Target, a ubiquitin-like domain-containing protein from Triparma: MSAAVQPMSIRVKHSTKESSQTFFIPCLRSSSFLSIKQQISEALGQNAITSSPNQSPSNIQLLLKIETGTKELPDLGTISDHMIENDSVMYAAFRKEGGSWEEIGGD
Starting binder, a nanobody: QVQLVESGGGLVQAGGSLRLSCAASGIEVNLVYMAWYRQDPGKQRALVARINLRGILQYDDSVKGRFTISRDNAKNTVHLQMNSLKPEDTAVYYCNAIDPEEGKEYWGQGTQVTVSS

Predicted structure:
């Protein structure tokens, strides 16, 4: 059994001044970051049923903290390509009005 | 008709644990979005934990791995396991369900959790 098919979970943190939340996302080492963004988008979409606008995956940026700052995780990259381990933390930034990204690390 | 009935609240000492249960009728917990909210005196309800249909879990960071939401489909029940309780966790906790097919939201009556120092 290869490591690429073993189930795992990651934590994706999203923090603003008003709230700080963590998504625990079941995935595989072969999962693409686009698929992770799609799962976050679906989780946020349940809020749009009641009050909140849906977040498209294109409006979500995934980031990994590294010693020199943050590293954007490209949509076609995978968990295994970036050697991300089980229960690792990554960050989500949403696209703001005007097209720029939120600043992360505010928690 | 949909009903959500919470149980398992009460008085507990700091550091202790409680397990909240939300028994659902009129819906199936595996077909809807289920959540726990809390309400502090004088404040709006705030999300504590949610479980969606794909198994994605969402937690407010204030519960920092201390709380776990889970679904028991056989009993049509959702639980909130609350460990390492702090006085700050004192609130009324509400079960919430959102039926995405019908676009309807349901609330329980709430259960009091009181954590003494």
């Amino acid at each position: 059994m290869s490591a690429a098919v073993q189930p795992m979970s990651i934590r994706v943190k999203h923090s603003t001044k008003e709230s700080s939340q963590t998504f625990f996302i079941p995935c595989l080492r072969s999962s693409s970051f686009l698929s992770i963004k799609q799962q976050i988008s679906e989780a946020l979409g349940q809020n749009a049923i009641t009050s909140s606008p849906n977040q498209s995956p294109s409006n979500i940026q995934l980031l990994l903290k590294i010693e020199t700052g943050t590293k954007e995780l490209p949509d076609l990259g995978t968990i295994s390509d970036h050697m991300i381990e089980n229960d690792s933390v990554m960050y989500a930034a949403f696209r703001k009005e005007g097209g720029s990204w939120e600043e992360i690390g505010g928690d | 008709q949909v009903q959500l009935v919470e149980s398992g609240g009460g008085l507990v000492q700091a550091g202790g644990s409680l397990r909240l249960s939300c028994a659902a009728s009129g819906i199936e917990v595996n077909l809807v979005y289920m959540a726990w909210y809390r309400q502090d005196p004088g404040k709006q309800r705030a999300l504590v934990a949610r479980i969606n249909l794909r198994g994605i879990l969402q937690y407010d960071d204030s519960v920092k791995g201390r709380f776990t939401i889970s679904r028991d489909n056989a009993k049509n029940t959702v639980h909130l396991q609350m460990n390492s309780l702090k006085p700050e966790d004192t609130a009324v906790y509400y079960c919430n369900a959102i039926d995405p097919e019908e676009g309807k939201e349901y609330w329980g009556q709430g259960t009091q959790v009181t954590v003494s120092s």

Residues are numbered sequentially along each chain as shown, not by an antibody scheme. Every structure and every outcome described here is a model's prediction, not a laboratory measurement, and whether any of these designs really binds is unknown.

The site on the target has three parts. A strand running through S19, S20, Q21, T22, F23, F24, I25 and P26 offers an exposed edge and two aromatic rings. Beside it lies a helix with Q39, E42 and A43, where E42 supplies a negative charge. A loop from G45 to T50 closes the far side, polar at Q46 and N47 and greasy at I49. The starting binder meets the strand with CDR2: the backbones of its L57, Y59 and D61 pair with those of target F24, T22 and S20. Binder R54 forms a salt bridge with E42, I56 packs against Q39, and Q58 hydrogen-bonds to Q21. Binder Y33 in CDR1 and R50 in CDR2 lean on Q46, and I98 in CDR3 rests on I49. Each variant below is compared with the template, the best design so far.

The first variant carries N52R, a swap in CDR2 of a small polar side chain for a long, positively charged one. It is expected to reduce affinity. In the template, N52 only grazes A43 and Q46 on the target. The model does not place R52 with confidence, so no new contact can be read; a long charged group may simply sit poorly beside the small, nonpolar A43. The template is unchanged.

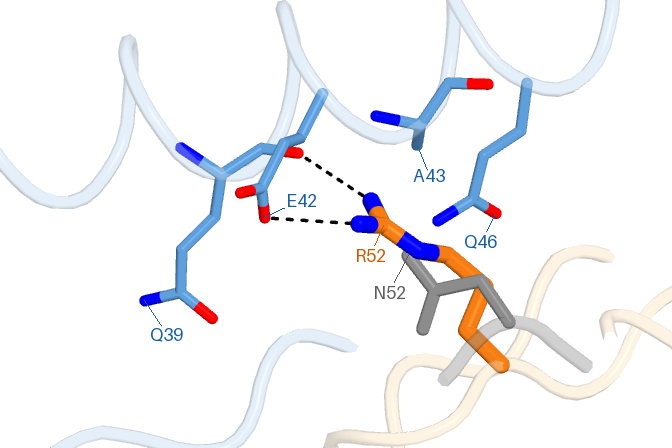
N52R in CDR2, with the old side chain in gray, the new one in orange, and target residues Q39, E42, A43 and Q46 in blue. Only one of the repeated predictions is pictured each time, with dashes for its possible hydrogen bonds; a bond that most other predictions lack is treated as absent in the text.

The next variant pairs two CDR3 swaps, I98W and G103V. Predicted binding is weaker. I98 packs on target I49, and G103 lies just within reach of the same residue. Neither replacement is confidently positioned. Both are bulkier than what they replace, and the added size may not fit against the loop, though the pair cannot say which swap matters more. The template stays.

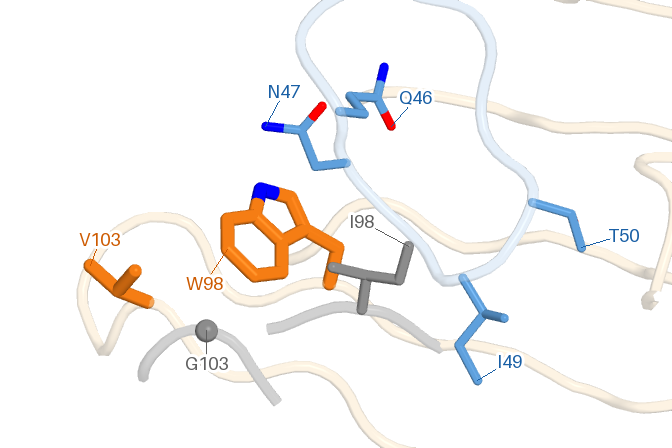
I98W and G103V in CDR3, shown with target residues Q46, N47, I49 and T50.

Y33F in CDR1 and Y59R in CDR2 come together in the following variant, and the predicted effect is negative. Y33 packs on Q46, while Y59 pairs with T22 through its backbone and lays its ring against F24. The new side chains have no reliable placement. Arginine cannot offer F24 an aromatic ring, which is a plausible cost, but the loss of the Y33 hydroxyl is not ruled out as a contributor. The original residues remain.

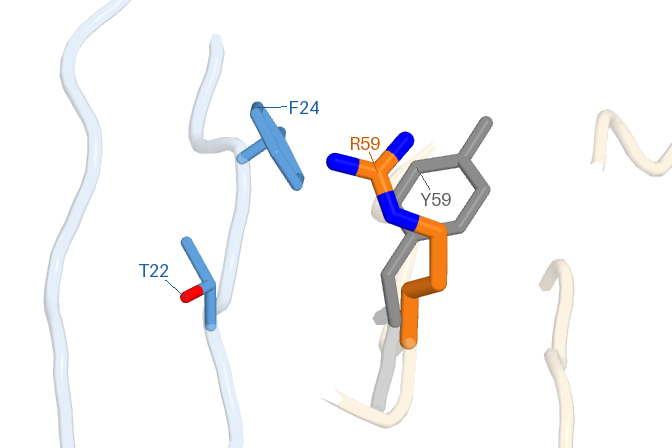
Y59R in CDR2, shown with target residues T22 and F24.

Position 52 is then revisited with N52Y, and here the model foresees a large predicted gain. Where N52 barely reached the target, Y52 packs on F23 and A43. The hydrogen bond from binder R50 to N47 disappears, so the benefit comes despite a lost polar contact. An aromatic side chain probably suits this nonpolar patch better than asparagine does. Y52 is carried into the template.

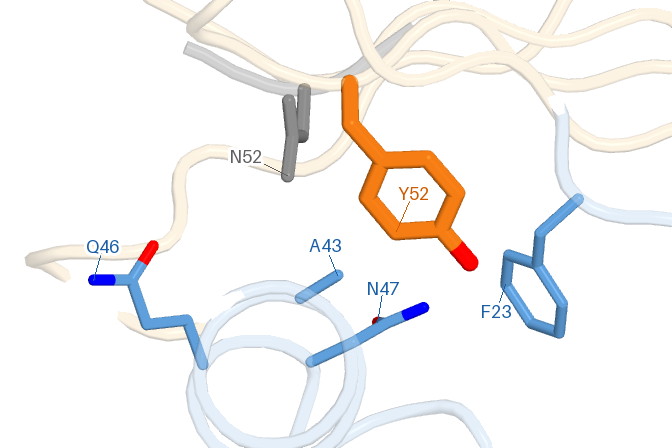
N52Y in CDR2, shown with target residues F23, A43, Q46 and N47.

G103E puts a negative charge in CDR3 where there was no side chain at all. The swap is expected to hurt. E103 touches I49 as lightly as G103 did, so the contacts themselves show little difference; a charge next to a greasy isoleucine is one likely reason. G103 is kept.

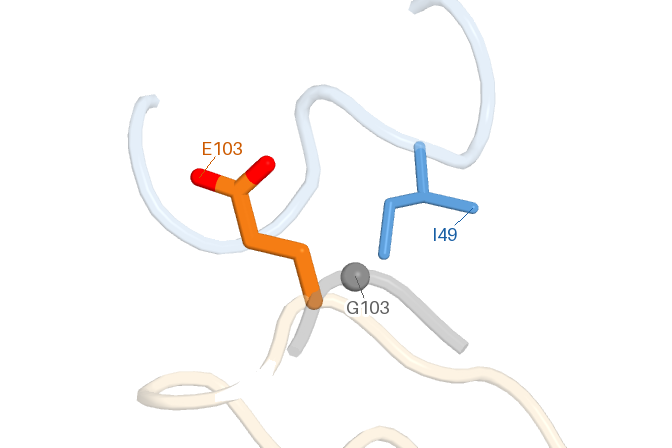
G103E in CDR3, shown with target residue I49.

Two positions change in the next variant, Y33R in CDR1 and Y52G in CDR2, and it is expected to enhance affinity. Y33 had hydrogen-bonded to Q46 and packed on Q46 and N47. R33 turns to the helix instead, hydrogen-bonding to the backbone of E42 and packing on E42 and A43. G52 gives up the contacts of Y52 with F23 and A43, but binder I56 now packs on F23 and I25. Binder E105 loses its contact with I49. A positive charge beside acidic E42 is a reasonable explanation, although the two swaps cannot be separated. Both R33 and G52 enter the template.

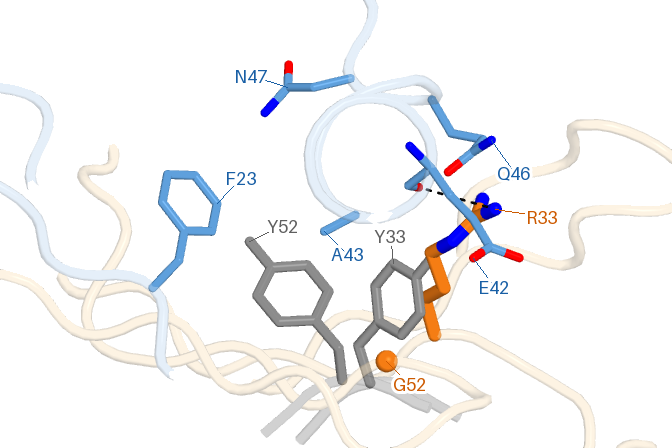
Y33R in CDR1 and Y52G in CDR2, shown with target residues F23, E42, A43, Q46 and N47.

L53H and L57W, both in CDR2, are tried as a pair, and predicted binding is much weaker. L53 has no steady contact with the target, whereas L57 pairs with F24 backbone to backbone. Neither new residue is placed with confidence. Tryptophan is far larger than leucine and may disturb that pairing, but L53H could also contribute. The template stands.

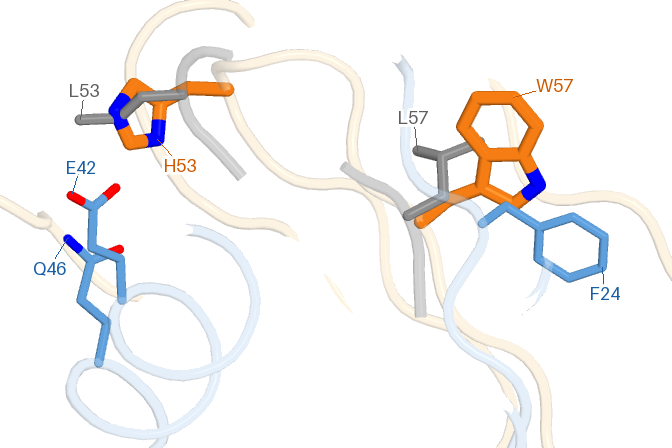
L53H and L57W in CDR2, shown with target residues F24, E42 and Q46.

With G55N, a polar side chain appears at a CDR2 glycine, and the predicted effect is negative. Both G55 and N55 only brush F24 and P26. The visible change is next door, where I56 loses its packing on F23 and I25. Even a modest side chain at 55 may crowd this stretch. Glycine stays.

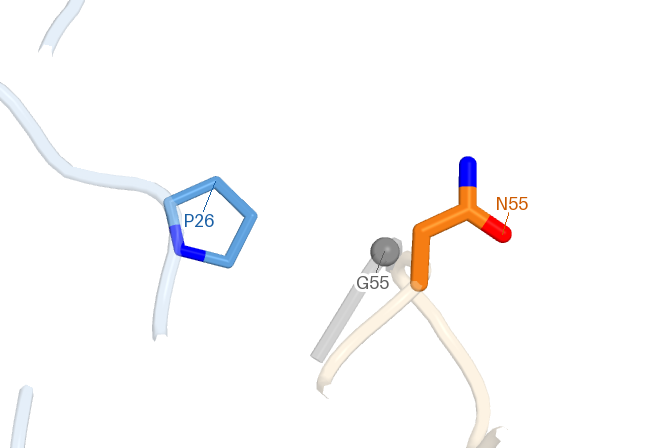
G55N in CDR2, shown with target residue P26.

The variant with R50H and L57T, again in CDR2, brings a large predicted loss. In the current template R50 hydrogen-bonds to the backbone of A43, and L57 holds its backbone pairing with F24. The model settles on no position for either replacement. Histidine is shorter than arginine and threonine less greasy than leucine, so either swap could be costly. Neither is kept.

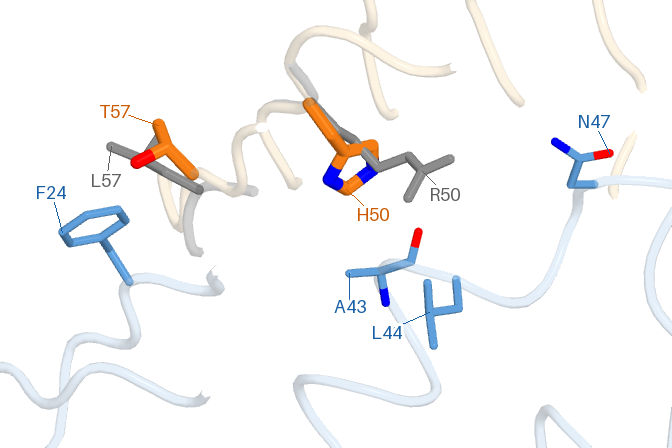
R50H and L57T in CDR2, laid onto the earlier design's pose, with target residues F24, A43, L44 and N47.

R50H returns, this time beside R54L, and the pair is expected to reduce affinity sharply. R54 forms the salt bridge with E42, which an uncharged leucine cannot make. That loss probably matters, but R50H is present too, and neither new side chain is confidently placed. Both arginines remain.

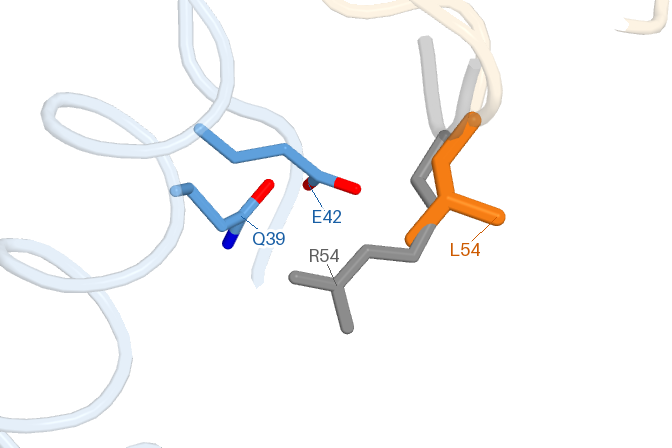
R54L in CDR2, laid onto the earlier design's pose, with target residues Q39 and E42.

E28R reverses a charge in CDR1, and predicted binding is essentially unchanged. Neither E28 nor R28 makes a steady contact with the target, which fits the flat result. The template keeps E28.

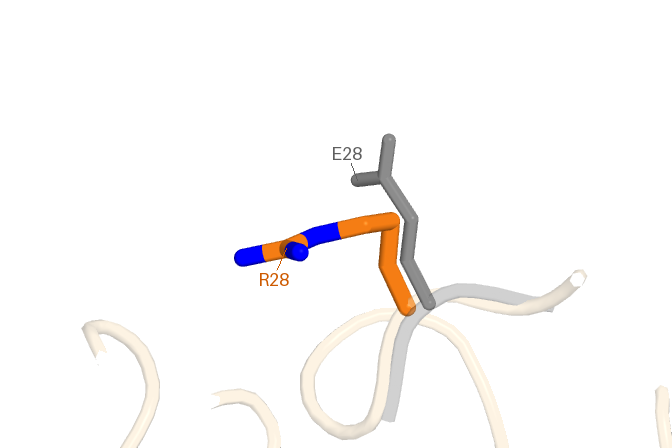
E28R in CDR1, where no target residue is close enough to be drawn.

G55A in CDR2 is combined with I98L in CDR3, two conservative swaps, and predicted binding is weaker. A55 grazes F24 and P26 just as G55 did. At 98, a light touch on Q46 and N47 becomes an equally light one on G45. These contacts are too slight to explain the result, and the swaps are not isolated. The template is retained.

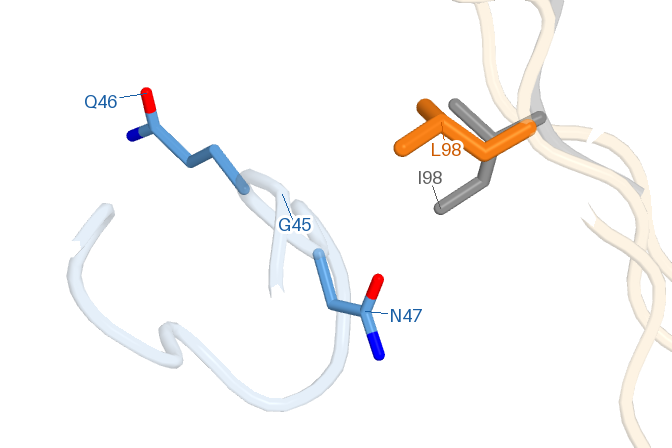
I98L in CDR3, shown with target residues G45, Q46 and N47.

Next come R33H in CDR1 and I56L in CDR2, and the pair is expected to help. R33 had bonded to the backbone of E42; H33 hydrogen-bonds to E42 itself and still packs on E42 and A43. L56 keeps F23, Q39 and A43 but gives up I25. Elsewhere, binder P100 gains E42 and E105 gains N47, while D61 loses its bond to the T22 backbone and K64 its contacts with T22. Histidine's ability to hydrogen-bond with an acidic residue may contribute, though credit cannot be divided between the swaps. H33 and L56 join the template.

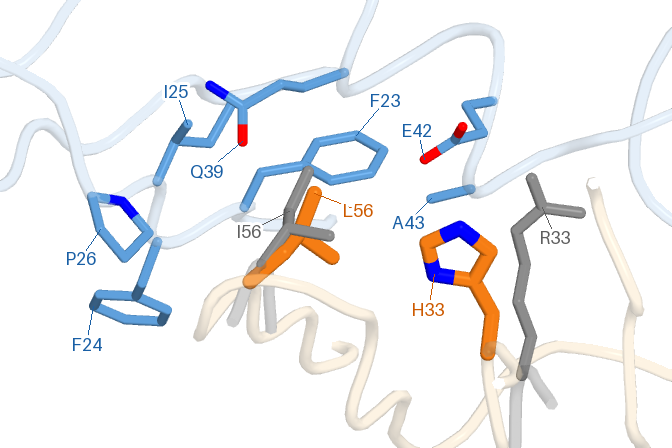
R33H in CDR1 and I56L in CDR2, shown with target residues F23, F24, I25, P26, Q39, E42 and A43.

G55Y and L57Y place two tyrosines in CDR2, and a large predicted loss follows. G55 sits lightly against F24 and P26, while L57 packs on F24 and pairs with its backbone. Neither tyrosine has a dependable position. Two bulky rings are probably too much for this close stretch, but the variant does not show which one does the harm. Glycine and leucine are kept.

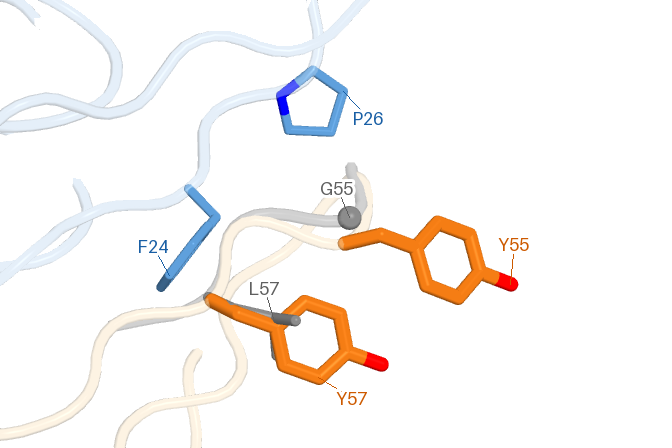
G55Y and L57Y in CDR2, laid onto the earlier design's pose, with target residues F24 and P26.

R54K and L56I are mild swaps in CDR2, yet the variant is expected to hurt. K54 keeps the positive charge but not the salt bridge with E42, and only skims P26. I56 retains the packing on F23, Q39 and A43 and adds I25, while H33 shifts its hydrogen bond from E42 itself to that residue's backbone. The missing salt bridge is the likeliest cause, without being isolated. R54 and L56 stay.

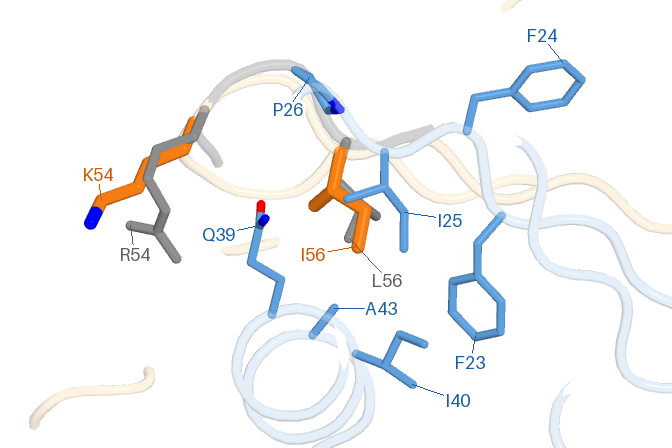
R54K and L56I in CDR2, shown with target residues F23, F24, I25, P26, Q39, I40 and A43.

L56Y and Q58T alter two more CDR2 contacts, and predicted binding is far weaker. L56 packs on F23, Q39 and A43; Q58 hydrogen-bonds to Q21 and packs on F23. The replacements are not reliably placed. Threonine is shorter than glutamine and may not reach Q21, while tyrosine is bulkier than leucine, so either could be responsible. The template is unchanged.

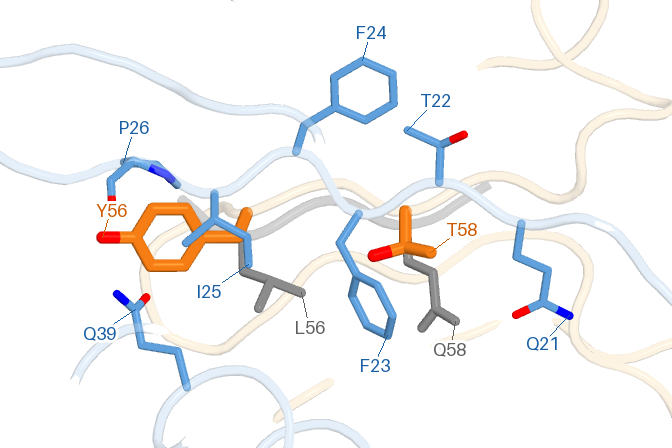
L56Y and Q58T in CDR2, laid onto the earlier design's pose, with target residues Q21, T22, F23, F24, I25, P26 and Q39.

The best design overall is therefore the variant that introduced H33 and L56 while keeping G52. It differs from the starting binder by Y33H, N52G and I56L, and its predicted binding is far stronger.

Final binder: QVQLVESGGGLVQAGGSLRLSCAASGIEVNLVHMAWYRQDPGKQRALVARIGLRGLLQYDDSVKGRFTISRDNAKNTVHLQMNSLKPEDTAVYYCNAIDPEEGKEYWGQGTQVTVSS

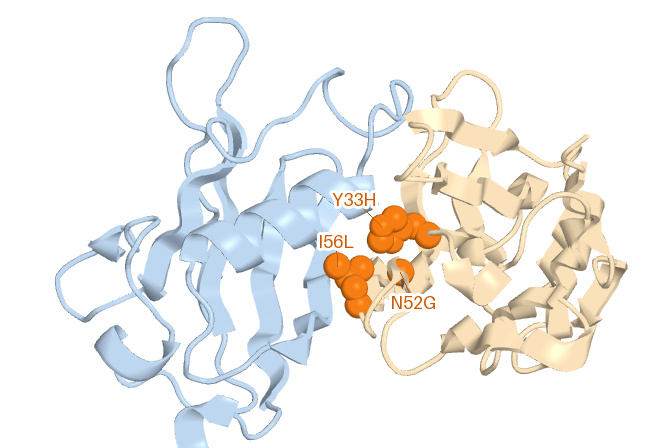
The whole final complex, with the target in pale blue, the binder in pale orange, and the side chains at H33, G52 and L56 as orange spheres.

What the predictions favor is a CDR2 that lies along the target strand, with binder L57, Y59 and D61 pairing with F24, T22 and S20. Position 57 seems to want leucine, since every variant with tryptophan, threonine or tyrosine there fares much worse, though always alongside another swap. Position 56 favors a medium-sized greasy side chain against F23 and A43; leucine and isoleucine both pack there, and tyrosine appears in a poor pair. Q58 suits Q21, and the ring of Y59 suits F24.

Around E42, the predictions favor R54 for its salt bridge and a side chain at 33 that can hydrogen-bond to the helix, as arginine and histidine both do. R50, bonded to the A43 backbone, is best left alone. Position 52 is more forgiving: tyrosine alone helps greatly, yet glycine also works once 33 changes, while arginine is expected to hurt. Side chains at 55 are best avoided, as asparagine alone lowers predicted affinity and alanine and tyrosine appear only in weaker pairs. In CDR3, a charge at 103 is unfavorable beside I49, and I98 has not been improved by a larger or reshaped greasy residue. Position 28, out of contact, offers little to gain.